Minibinder design against a Cerasicoccus winged helix-turn-helix regulator

A tryptophan, preceded by an arginine and followed closely by a proline and a phenylalanine, marked the binding site on this winged helix-turn-helix transcriptional regulator from Cerasicoccus. The binder was a 63-residue design with two helices joined by a loop. All structures and binding effects here were computed and would need testing in the lab.

Target, possibly one domain of the full protein: MEQAARSAPPPITIDPLQEQCGVRAALDVVRGRWKPFIMYELHMRRCRYSELQAAIPQVSAQALTKQLRELEHDGVVKRTVIDDSPVRVVYELTEFGWTLGDILDRLEEWGNDFLKRRNPGHQSQVCE

Starting binder: SSRRERRRKMLKGAFRFWLGIFVALLRAAKGNEELMEEIMEWGQEVWEAYEEMMEELEEEEEQ

Modelled complex:
Amino acid sequence: MEQAARSAPPPITIDPLQEQCGVRAALDVVRGRWKPFIMYELHMRRCRYSELQAAIPQVSAQALTKQLRELEHDGVVKRTVIDDSPVRVVYELTEFGWTLGDILDRLEEWGNDFLKRRNPGHQSQVCE
Amino acid sequence: SSRRERRRKMLKGAFRFWLGIFVALLRAAKGNEELMEEIMEWGQEVWEAYEEMMEELEEEEEQ
């Protein structure tokens, strides 16, 4: 069995890291109990750490810090030090992180296009 | 109060944001049973967090 497989090797060498599908990669980035809520808050505005904690009061400081660091490591969130008096640290979505927010925008756009096709003259309304 | 109403609206928006991602991932994982199970486990974690936050808001209203 194994010897027969060697007689007909594939023409393309497959790198296991390149075999990780994009869906698993996306899951690994957003996986986390609090990451969806963190990303949503940052989608709305850049936040200081205390503002994120206030928006998600159930998350422990330890968990919030850990998940922010993971999002930063994955390039979704950036941490910016602003040297004002006093020094401030703010978090915001990176350009790459914003592309994830575009999924919801595209879904809304698709829905508005659907409504226009059914009702010519429809005026789009902002969803809350 | 209007503060609680704004927080409720924010939580529902965050949940809707998450749901869009969750559904997109689940559909893209169709046919990969292991990955779908992992996505469903993540979904349960986020749902439980959402429920906890909504329950806290209801408790504040009862005071």
């Amino acid at each position: 069995m194994e010897q027969a497989a060697r007689s007909a090797p594939p023409p393309i060498t497959i790198d296991p890291l390149q075999e990780q599908c994009g869906v698993r990669a996306a899951l690994d980035v957003v996986r986390g109990r609090w990451k969806p809520f963190i990303m949503y808050e940052l989608h709305m505005r850049r936040c200081r750490y205390s503002e994120l904690q206030a928006a998600i009061p159930q998350v422990s400081a330890q968990a919030l810090t850990k998940q922010l660091r993971e999002l930063e490591h994955d390039g979704v969130v950036k941490r910016t030090v602003i040297d004002d008096s006093p020094v401030r640290v703010v978090y915001e979505l990176t350009e790459f992180g914003w592309t994830l927010g575009d999924i919801l925008d595209r879904l809304e756009e698709w829905g508005n296009d659907f409504l226009k096709r059914r009702n010519p003259g429809h005026q789009s309304q902002v969803c809350e | 109060s209007s503060r609680r109403e704004r927080r409720r609206k924010m939580l529902k928006g965050a949940f809707r944001f998450w749901l869009g991602i969750f559904v997109a991932l689940l559909r893209a994982a169709k046919g990969n049973e292991e990955l779908m199970e992992e996505i469903m486990e993540w979904g349960q974690e986020v749902w439980e967090a959402y429920e906890e936050m909504m329950e806290e808001l209801e408790e504040e209203e009862e005071q």

Mutations were always made in the binder, on the best design so far, called the current lead.

Round 1 introduced A24L in helix 1, where the alanine had no steady contact with the target. The computed read was a probable gain in affinity. The leucine packed on target L107, so the longer side chain apparently reached a hydrophobic surface that alanine could not. A24L was carried forward.

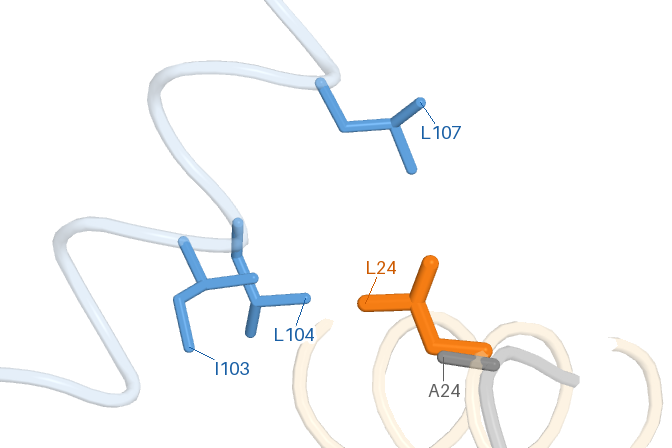
A24L near target I103, L104 and L107, with the old side chain gray, the new one orange and target residues blue. Each close-up shows one of several predicted models, with close polar atoms joined by dashes; only those that persist from model to model count as bonds in the text.

Round 2 combined G20A in helix 1 with V46A, A49I and E56D in helix 2. G20 had grazed target L104, V46 had packed on target P36 and F37, A49 had rested on target R33 and W34, and E56 had hydrogen-bonded to target Q58. With these mutations, the binder was predicted to bind far worse, and they were dropped. No reliable complex emerged. Lost packing at 46 or crowding at 49 was plausible, but neither was isolated.

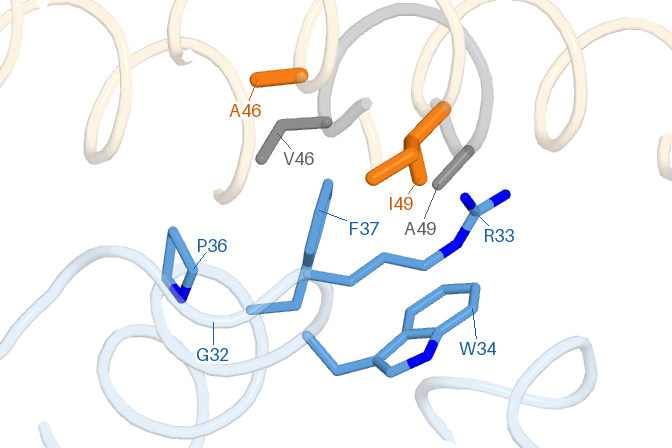
A49I and V46A near target R33, W34, P36 and F37.

Round 3 made R4I, M10T and R16N in helix 1. R4 had no regular partner, M10 had packed on target Y40, and R16 had lain against target C127 and E128. The variant was modelled to engage the target more tightly and became the current lead. I4 and N16 made no lasting contact, while T10 only brushed target Y40, E41 and M44. These sparse contacts did not explain the gain.

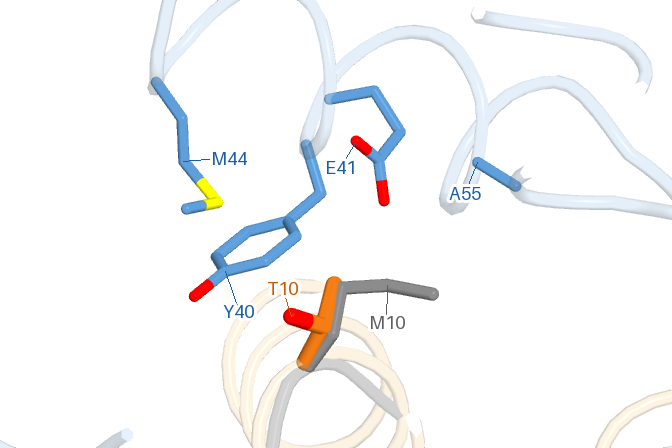
M10T near target Y40, E41, M44 and A55.

Round 4 brought T10I and K12R in helix 1, with E55R and E56D in helix 2. T10 had skimmed target Y40, E41 and M44, K12 and E55 had no steady contacts, and E56 had hydrogen-bonded to target Q58. Predicted binding went up, and all four were kept. I10 packed on target Y40 and M44, D56 retained the hydrogen bond, and neither arginine found a partner. Isoleucine may have suited those aromatic and nonpolar side chains better than threonine, though it was not tested alone.

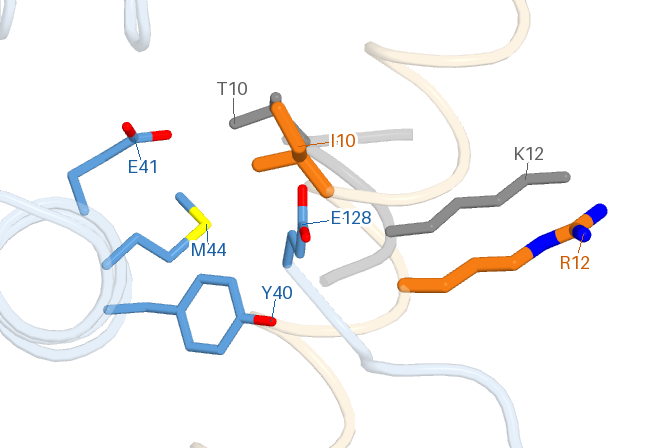
T10I and K12R with target Y40, E41, M44 and E128.

Round 5 tested F22K in helix 1, at a phenylalanine with no stable target contact. The prediction classed it as affinity-reducing, and it was discarded. The lysine found no partner either, so the interface offered no explanation. The phenylalanine may have supported the binder's own fold.

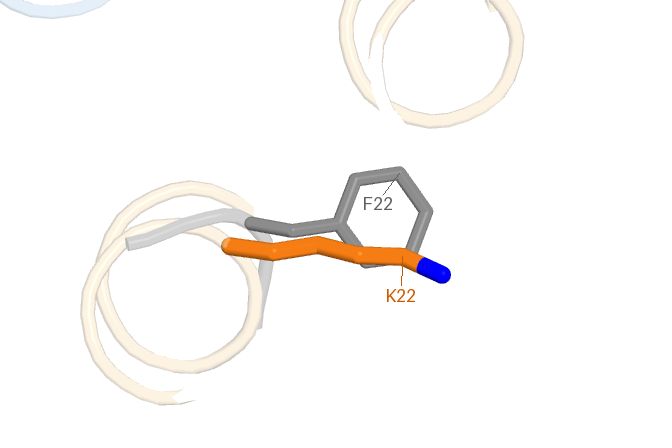
F22K, with no target residue close enough to draw.

Round 6 placed N32D in the binder's loop, where the asparagine did not engage the target. Computed binding strength seemed about level with the current lead, which was retained. The aspartate also stayed clear, probably leaving its charge little to act on.

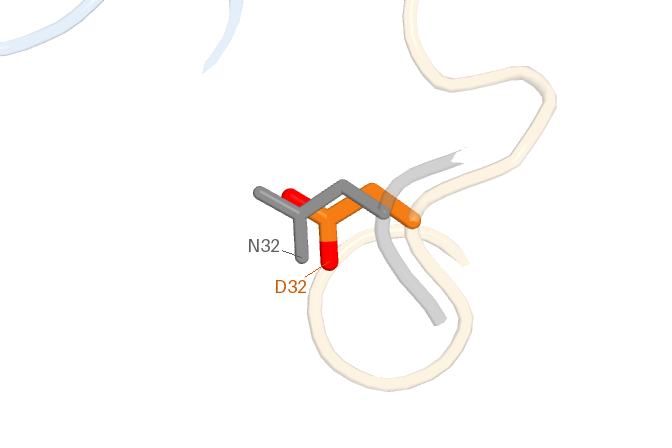
N32D, with no target residue within drawing range.

Round 7 tried K9S in helix 1, where the lysine had just reached target E128. The computed read was probably no real difference, and K9 stayed. Serine made no steady contact, suggesting that the fleeting encounter between opposite charges had been worth little.

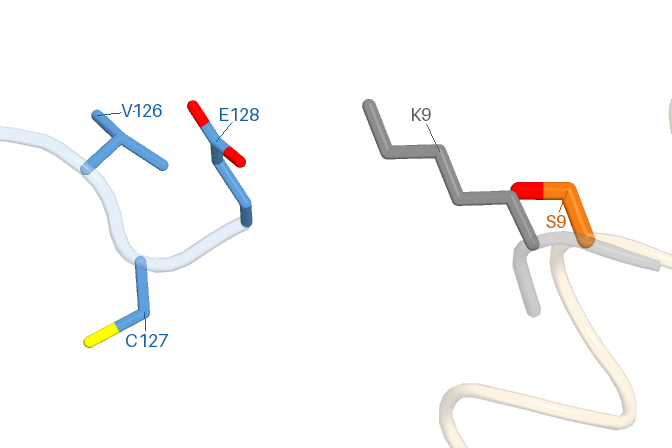
K9S near target V126, C127 and E128.

Round 8 replaced the same lysine, with its marginal contact to target E128, through K9A. This binder was expected to bind about equally well and was not adopted. Alanine, like serine, had no partner, so the position appeared to need neither charge nor length.

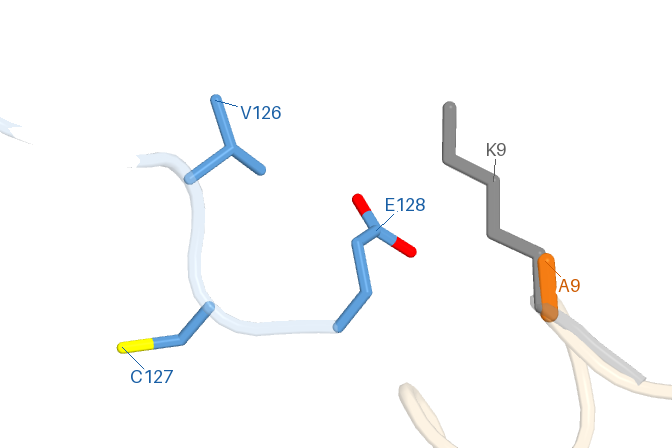
K9A near target V126, C127 and E128.

Round 9 combined N16S and G20R in helix 1 with N32D in the loop. Of the old residues only G20 had touched the target, lightly, at L104. The variant was predicted to engage less tightly than the current lead and was set aside. S16 met target E128, R20 packed on target L104, and D32 remained free. Elsewhere, binder E38 lost its packing on target R31, and binder W42 lost its hydrogen bond to the backbone of target V30. The bulky arginine may have shifted the binder, although it was not isolated.

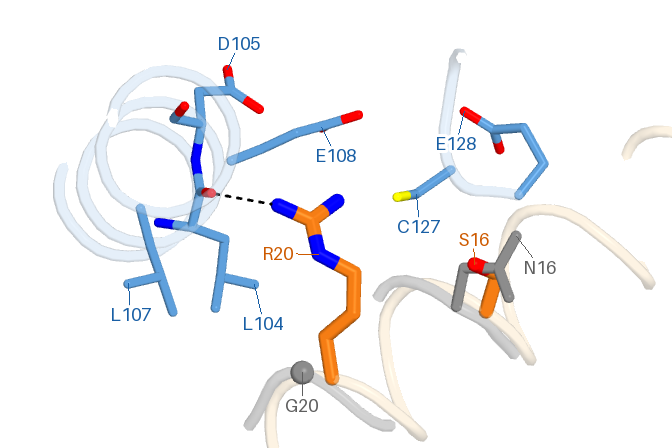
G20R and N16S with target L104, D105, L107, E108, C127 and E128.

Round 10 made V46L in helix 2, where the valine had packed on target P36 and F37. The computed call was that binding rose, and L46 entered the current lead. Leucine kept both partners, but helix 1 resettled. Binder W18 gained packing on target V30 and a hydrogen bond to the backbone of target P36. Binder F17 traded target M39 and Y40 for G101, and binder I21 left target L100. Leucine's extra reach and greater helix propensity may have seated both helices better.

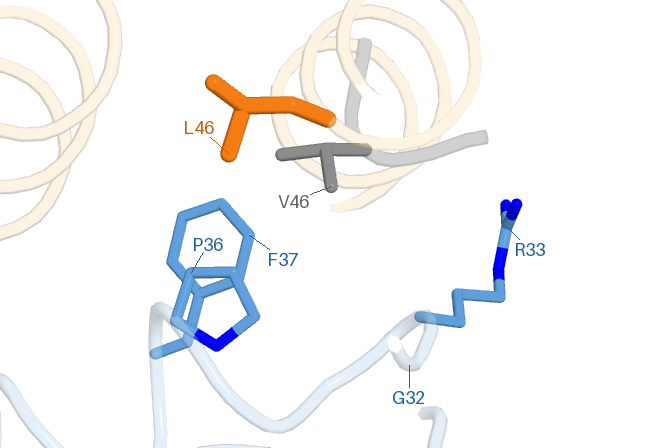
V46L near target G32, R33, P36 and F37.

Round 11 introduced A49E in helix 2, where the alanine by then rested on target R33, W34 and F37. It was classified as strongly affinity-reducing in the prediction and rejected. No trustworthy pose was found. Despite the nearby target arginine, a longer, charged side chain probably could not fit against the two aromatic rings.

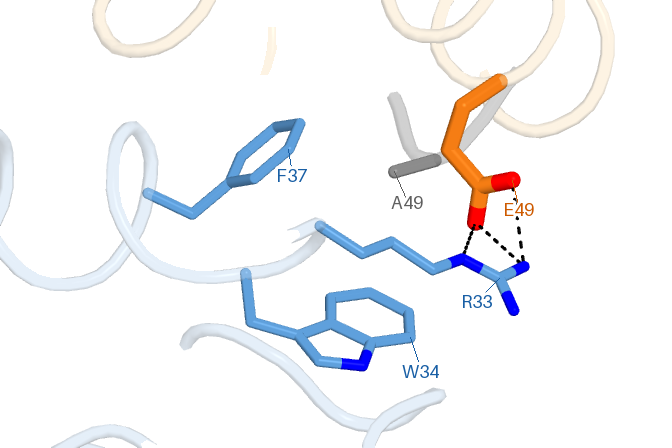
A49E near target R33, W34 and F37.

Round 12 tested L25F in helix 1, where the leucine had lightly touched target V23, A26 and L27. Modelled binding strength seemed much the same, so L25 remained. Phenylalanine packed on all three and on target V30. The patch evidently had room for a ring, but the added contact brought no clear benefit.

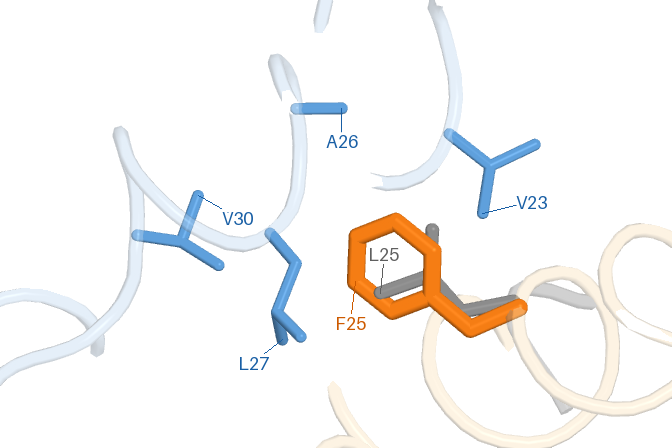
L25F near target V23, A26, L27 and V30.

Round 13 made W18A in helix 1. The tryptophan had packed on target V30, P36, M39 and L100 and hydrogen-bonded to the P36 backbone. The computed read was a probable loss in affinity, and W18 stayed. Alanine reached only target P36. Binder F17 moved from target G101 back to M39 and Y40, and binder L11 replaced L46 against target F37. Those shifts apparently could not make up for a large ring that filled hydrophobic space and donated a hydrogen bond.

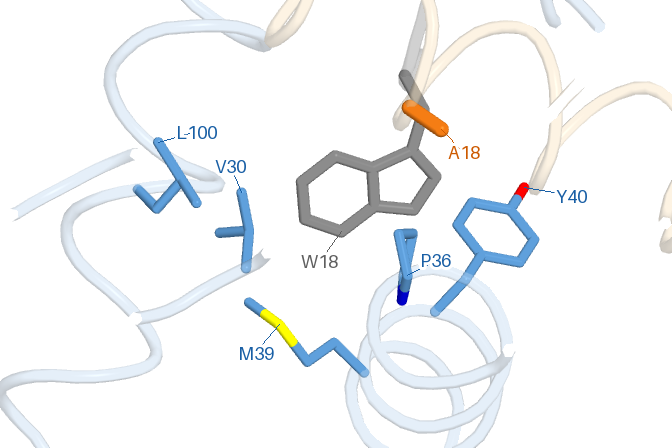
W18A near target V30, P36, M39, Y40 and L100.

Round 14 combined G20R, N32D and L46V. G20 had grazed target L104, N32 had no partner, and L46 had packed on target P36 and F37. With this set, the binder was expected to bind worse, and the current lead stood. R20 packed on target L104, D32 met target Q20, and V46 kept the leucine's partners. The rearrangement of round 10 was undone, including the backbone hydrogen bond from binder W18. Returning to valine could account for the loss, though the arginine may have contributed.

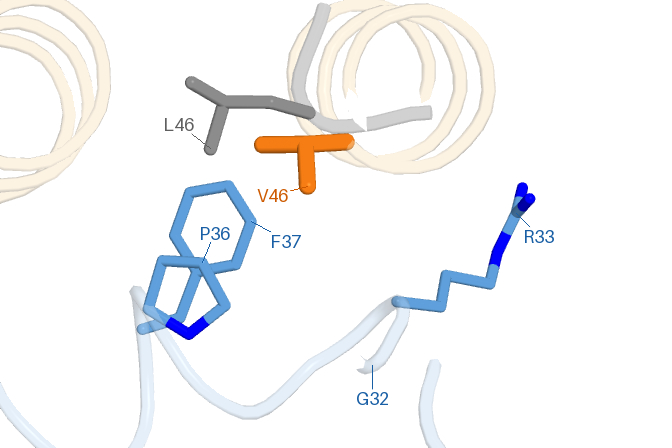
L46V near target G32, R33, P36 and F37.

Round 15 made I10V and A28W in helix 1, with E34M and A49Y in helix 2. I10 had packed on target Y40 and M44, A28 on target V23, and A49 on target R33, W34 and F37, while E34 had brushed target R24. The variant was predicted to engage far less tightly and was dropped. It had no credible pose. This was the third large loss involving a bigger residue at 49, which suggested crowding, although tryptophan at 28 could also have clashed.

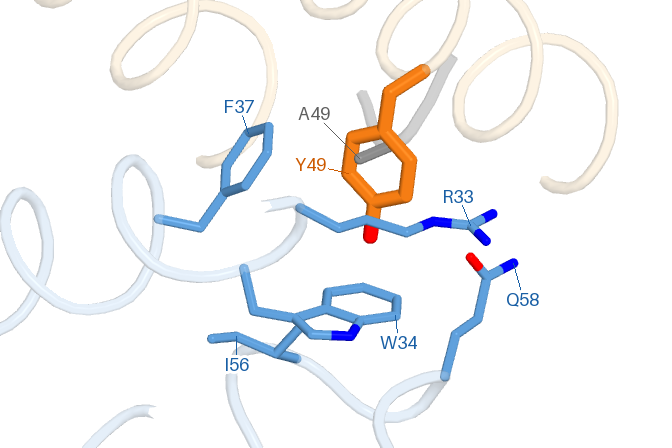
A49Y near target R33, W34, F37, I56 and Q58.

Round 16 tried G20A alone, at the glycine that skimmed target L104. Predicted binding was essentially flat, and G20 was retained. The new methyl group packed on that leucine and seemed easily accommodated, making G20A an unlikely cause of the loss in round 2.

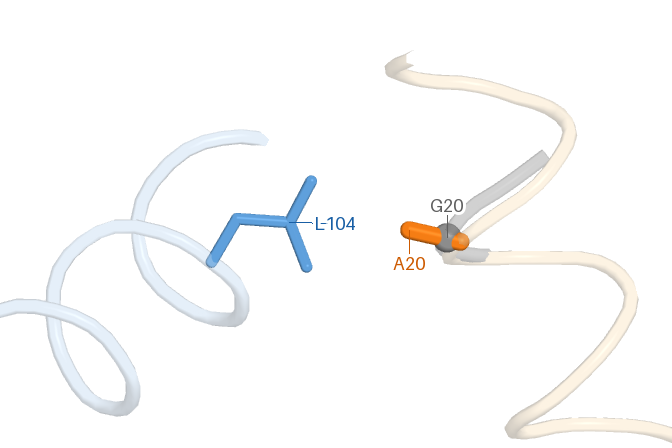
G20A beside target L104.

Round 17 introduced G13N in helix 1, where the glycine had made faint contact with target Y40. The prediction classed it as roughly affinity-neutral, and it was not kept. Asparagine packed on the tyrosine, while binder A49 lost contact with target F37. The two changes may have offset each other.

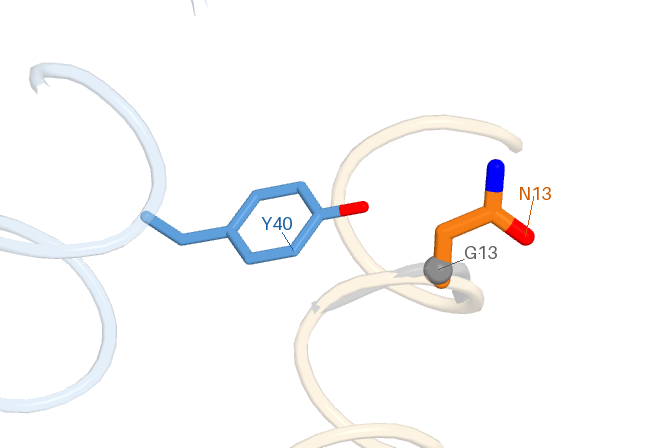
G13N beside target Y40.

Round 18 combined N16S and L19K in helix 1 with N32D in the loop, all at positions lacking steady target contacts. Computed binding strength seemed level with the current lead, which stayed. None of the new residues found a partner. Because N16S and N32D were tolerated here, G20R became the likeliest cause of the loss in round 9.

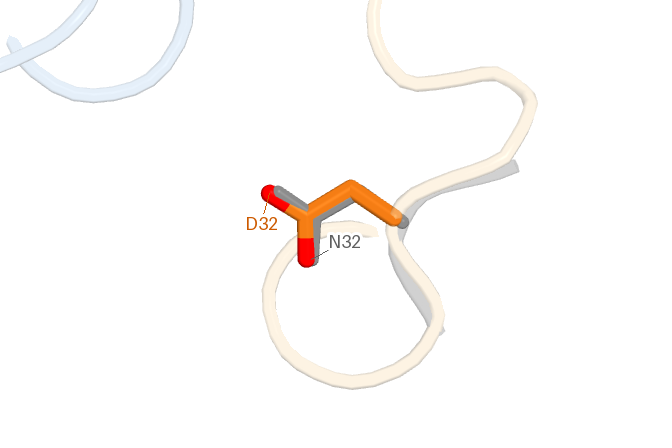
N32D, with no target residue near enough to show.

Round 19 made W18H in helix 1, with E37R, L46V and Y50L in helix 2. W18 had packed on target V30, P36, M39 and L100, with a hydrogen bond to the P36 backbone. L46 had packed on target P36 and F37, Y50 had grazed target F37, and E37 had no partner. The computed read was a large loss in affinity, and the set was rejected. H18 reached only target P36 and lacked the hydrogen bond, V46 kept the leucine's partners, L50 packed on target F37, and R37 stayed free. Binder F17 again left target G101 for Y40. Shrinking both 18 and 46 probably loosened the packing around target P36, consistent with rounds 10 and 13, although the individual effects were not separated.

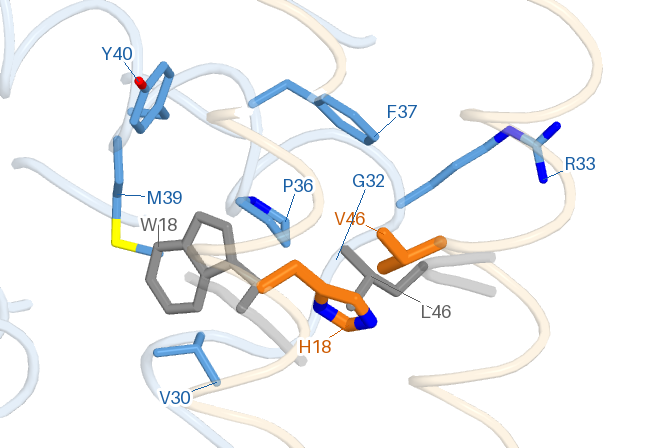
W18H and L46V with target V30, P36, F37, M39 and Y40.

The best design was the lead established in round 10, carrying R4I, M10I, K12R, R16N, A24L, V46L, E55R and E56D relative to the start. It had a confidently modelled interface and was predicted to bind far better than the starting binder.

Final binder: SSRIERRRKILRGAFNFWLGIFVLLLRAAKGNEELMEEIMEWGQELWEAYEEMMRDLEEEEEQ

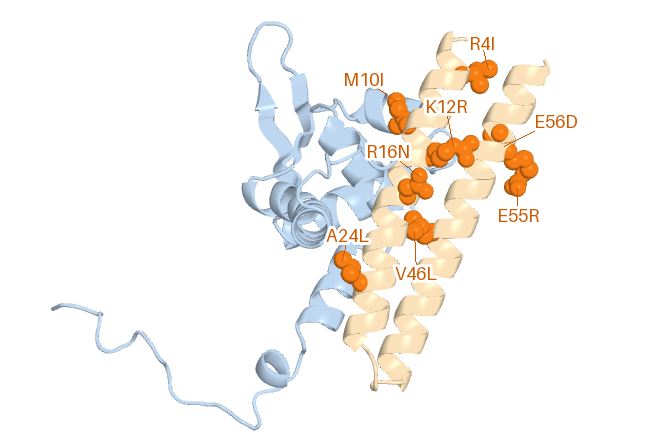
The whole final complex, with the target pale blue, the binder pale orange and side chains that differ from the start as orange spheres.

For this target, the predictions favored a hydrophobic center built around target P36. On the binder, that meant tryptophan at 18, leucine rather than valine at 46, and the small alanine at 49 against target R33, W34 and F37. Leucine was preferred to alanine at 24, and isoleucine at 10, facing target Y40 and M44, belonged to a favorable set. Binder F17 on target L100 and L104, W42 on target L27, V30 and P36, and M53 on target W34 and F37 supplied further packing, though they were never varied. Around this center, binder E38 formed salt bridges with target R24 and R31, binder E52 with target R33, and binder R7 with target E41, while binder D56 hydrogen-bonded to target Q58.

The predictions argued against enlarging 49, shrinking 18 or putting lysine in place of binder F22. They probably also disfavored arginine at 20, where glycine or alanine fitted. The substitutions tried at binder positions 9, 13, 25 and 32 made little predicted difference, even when they added contacts.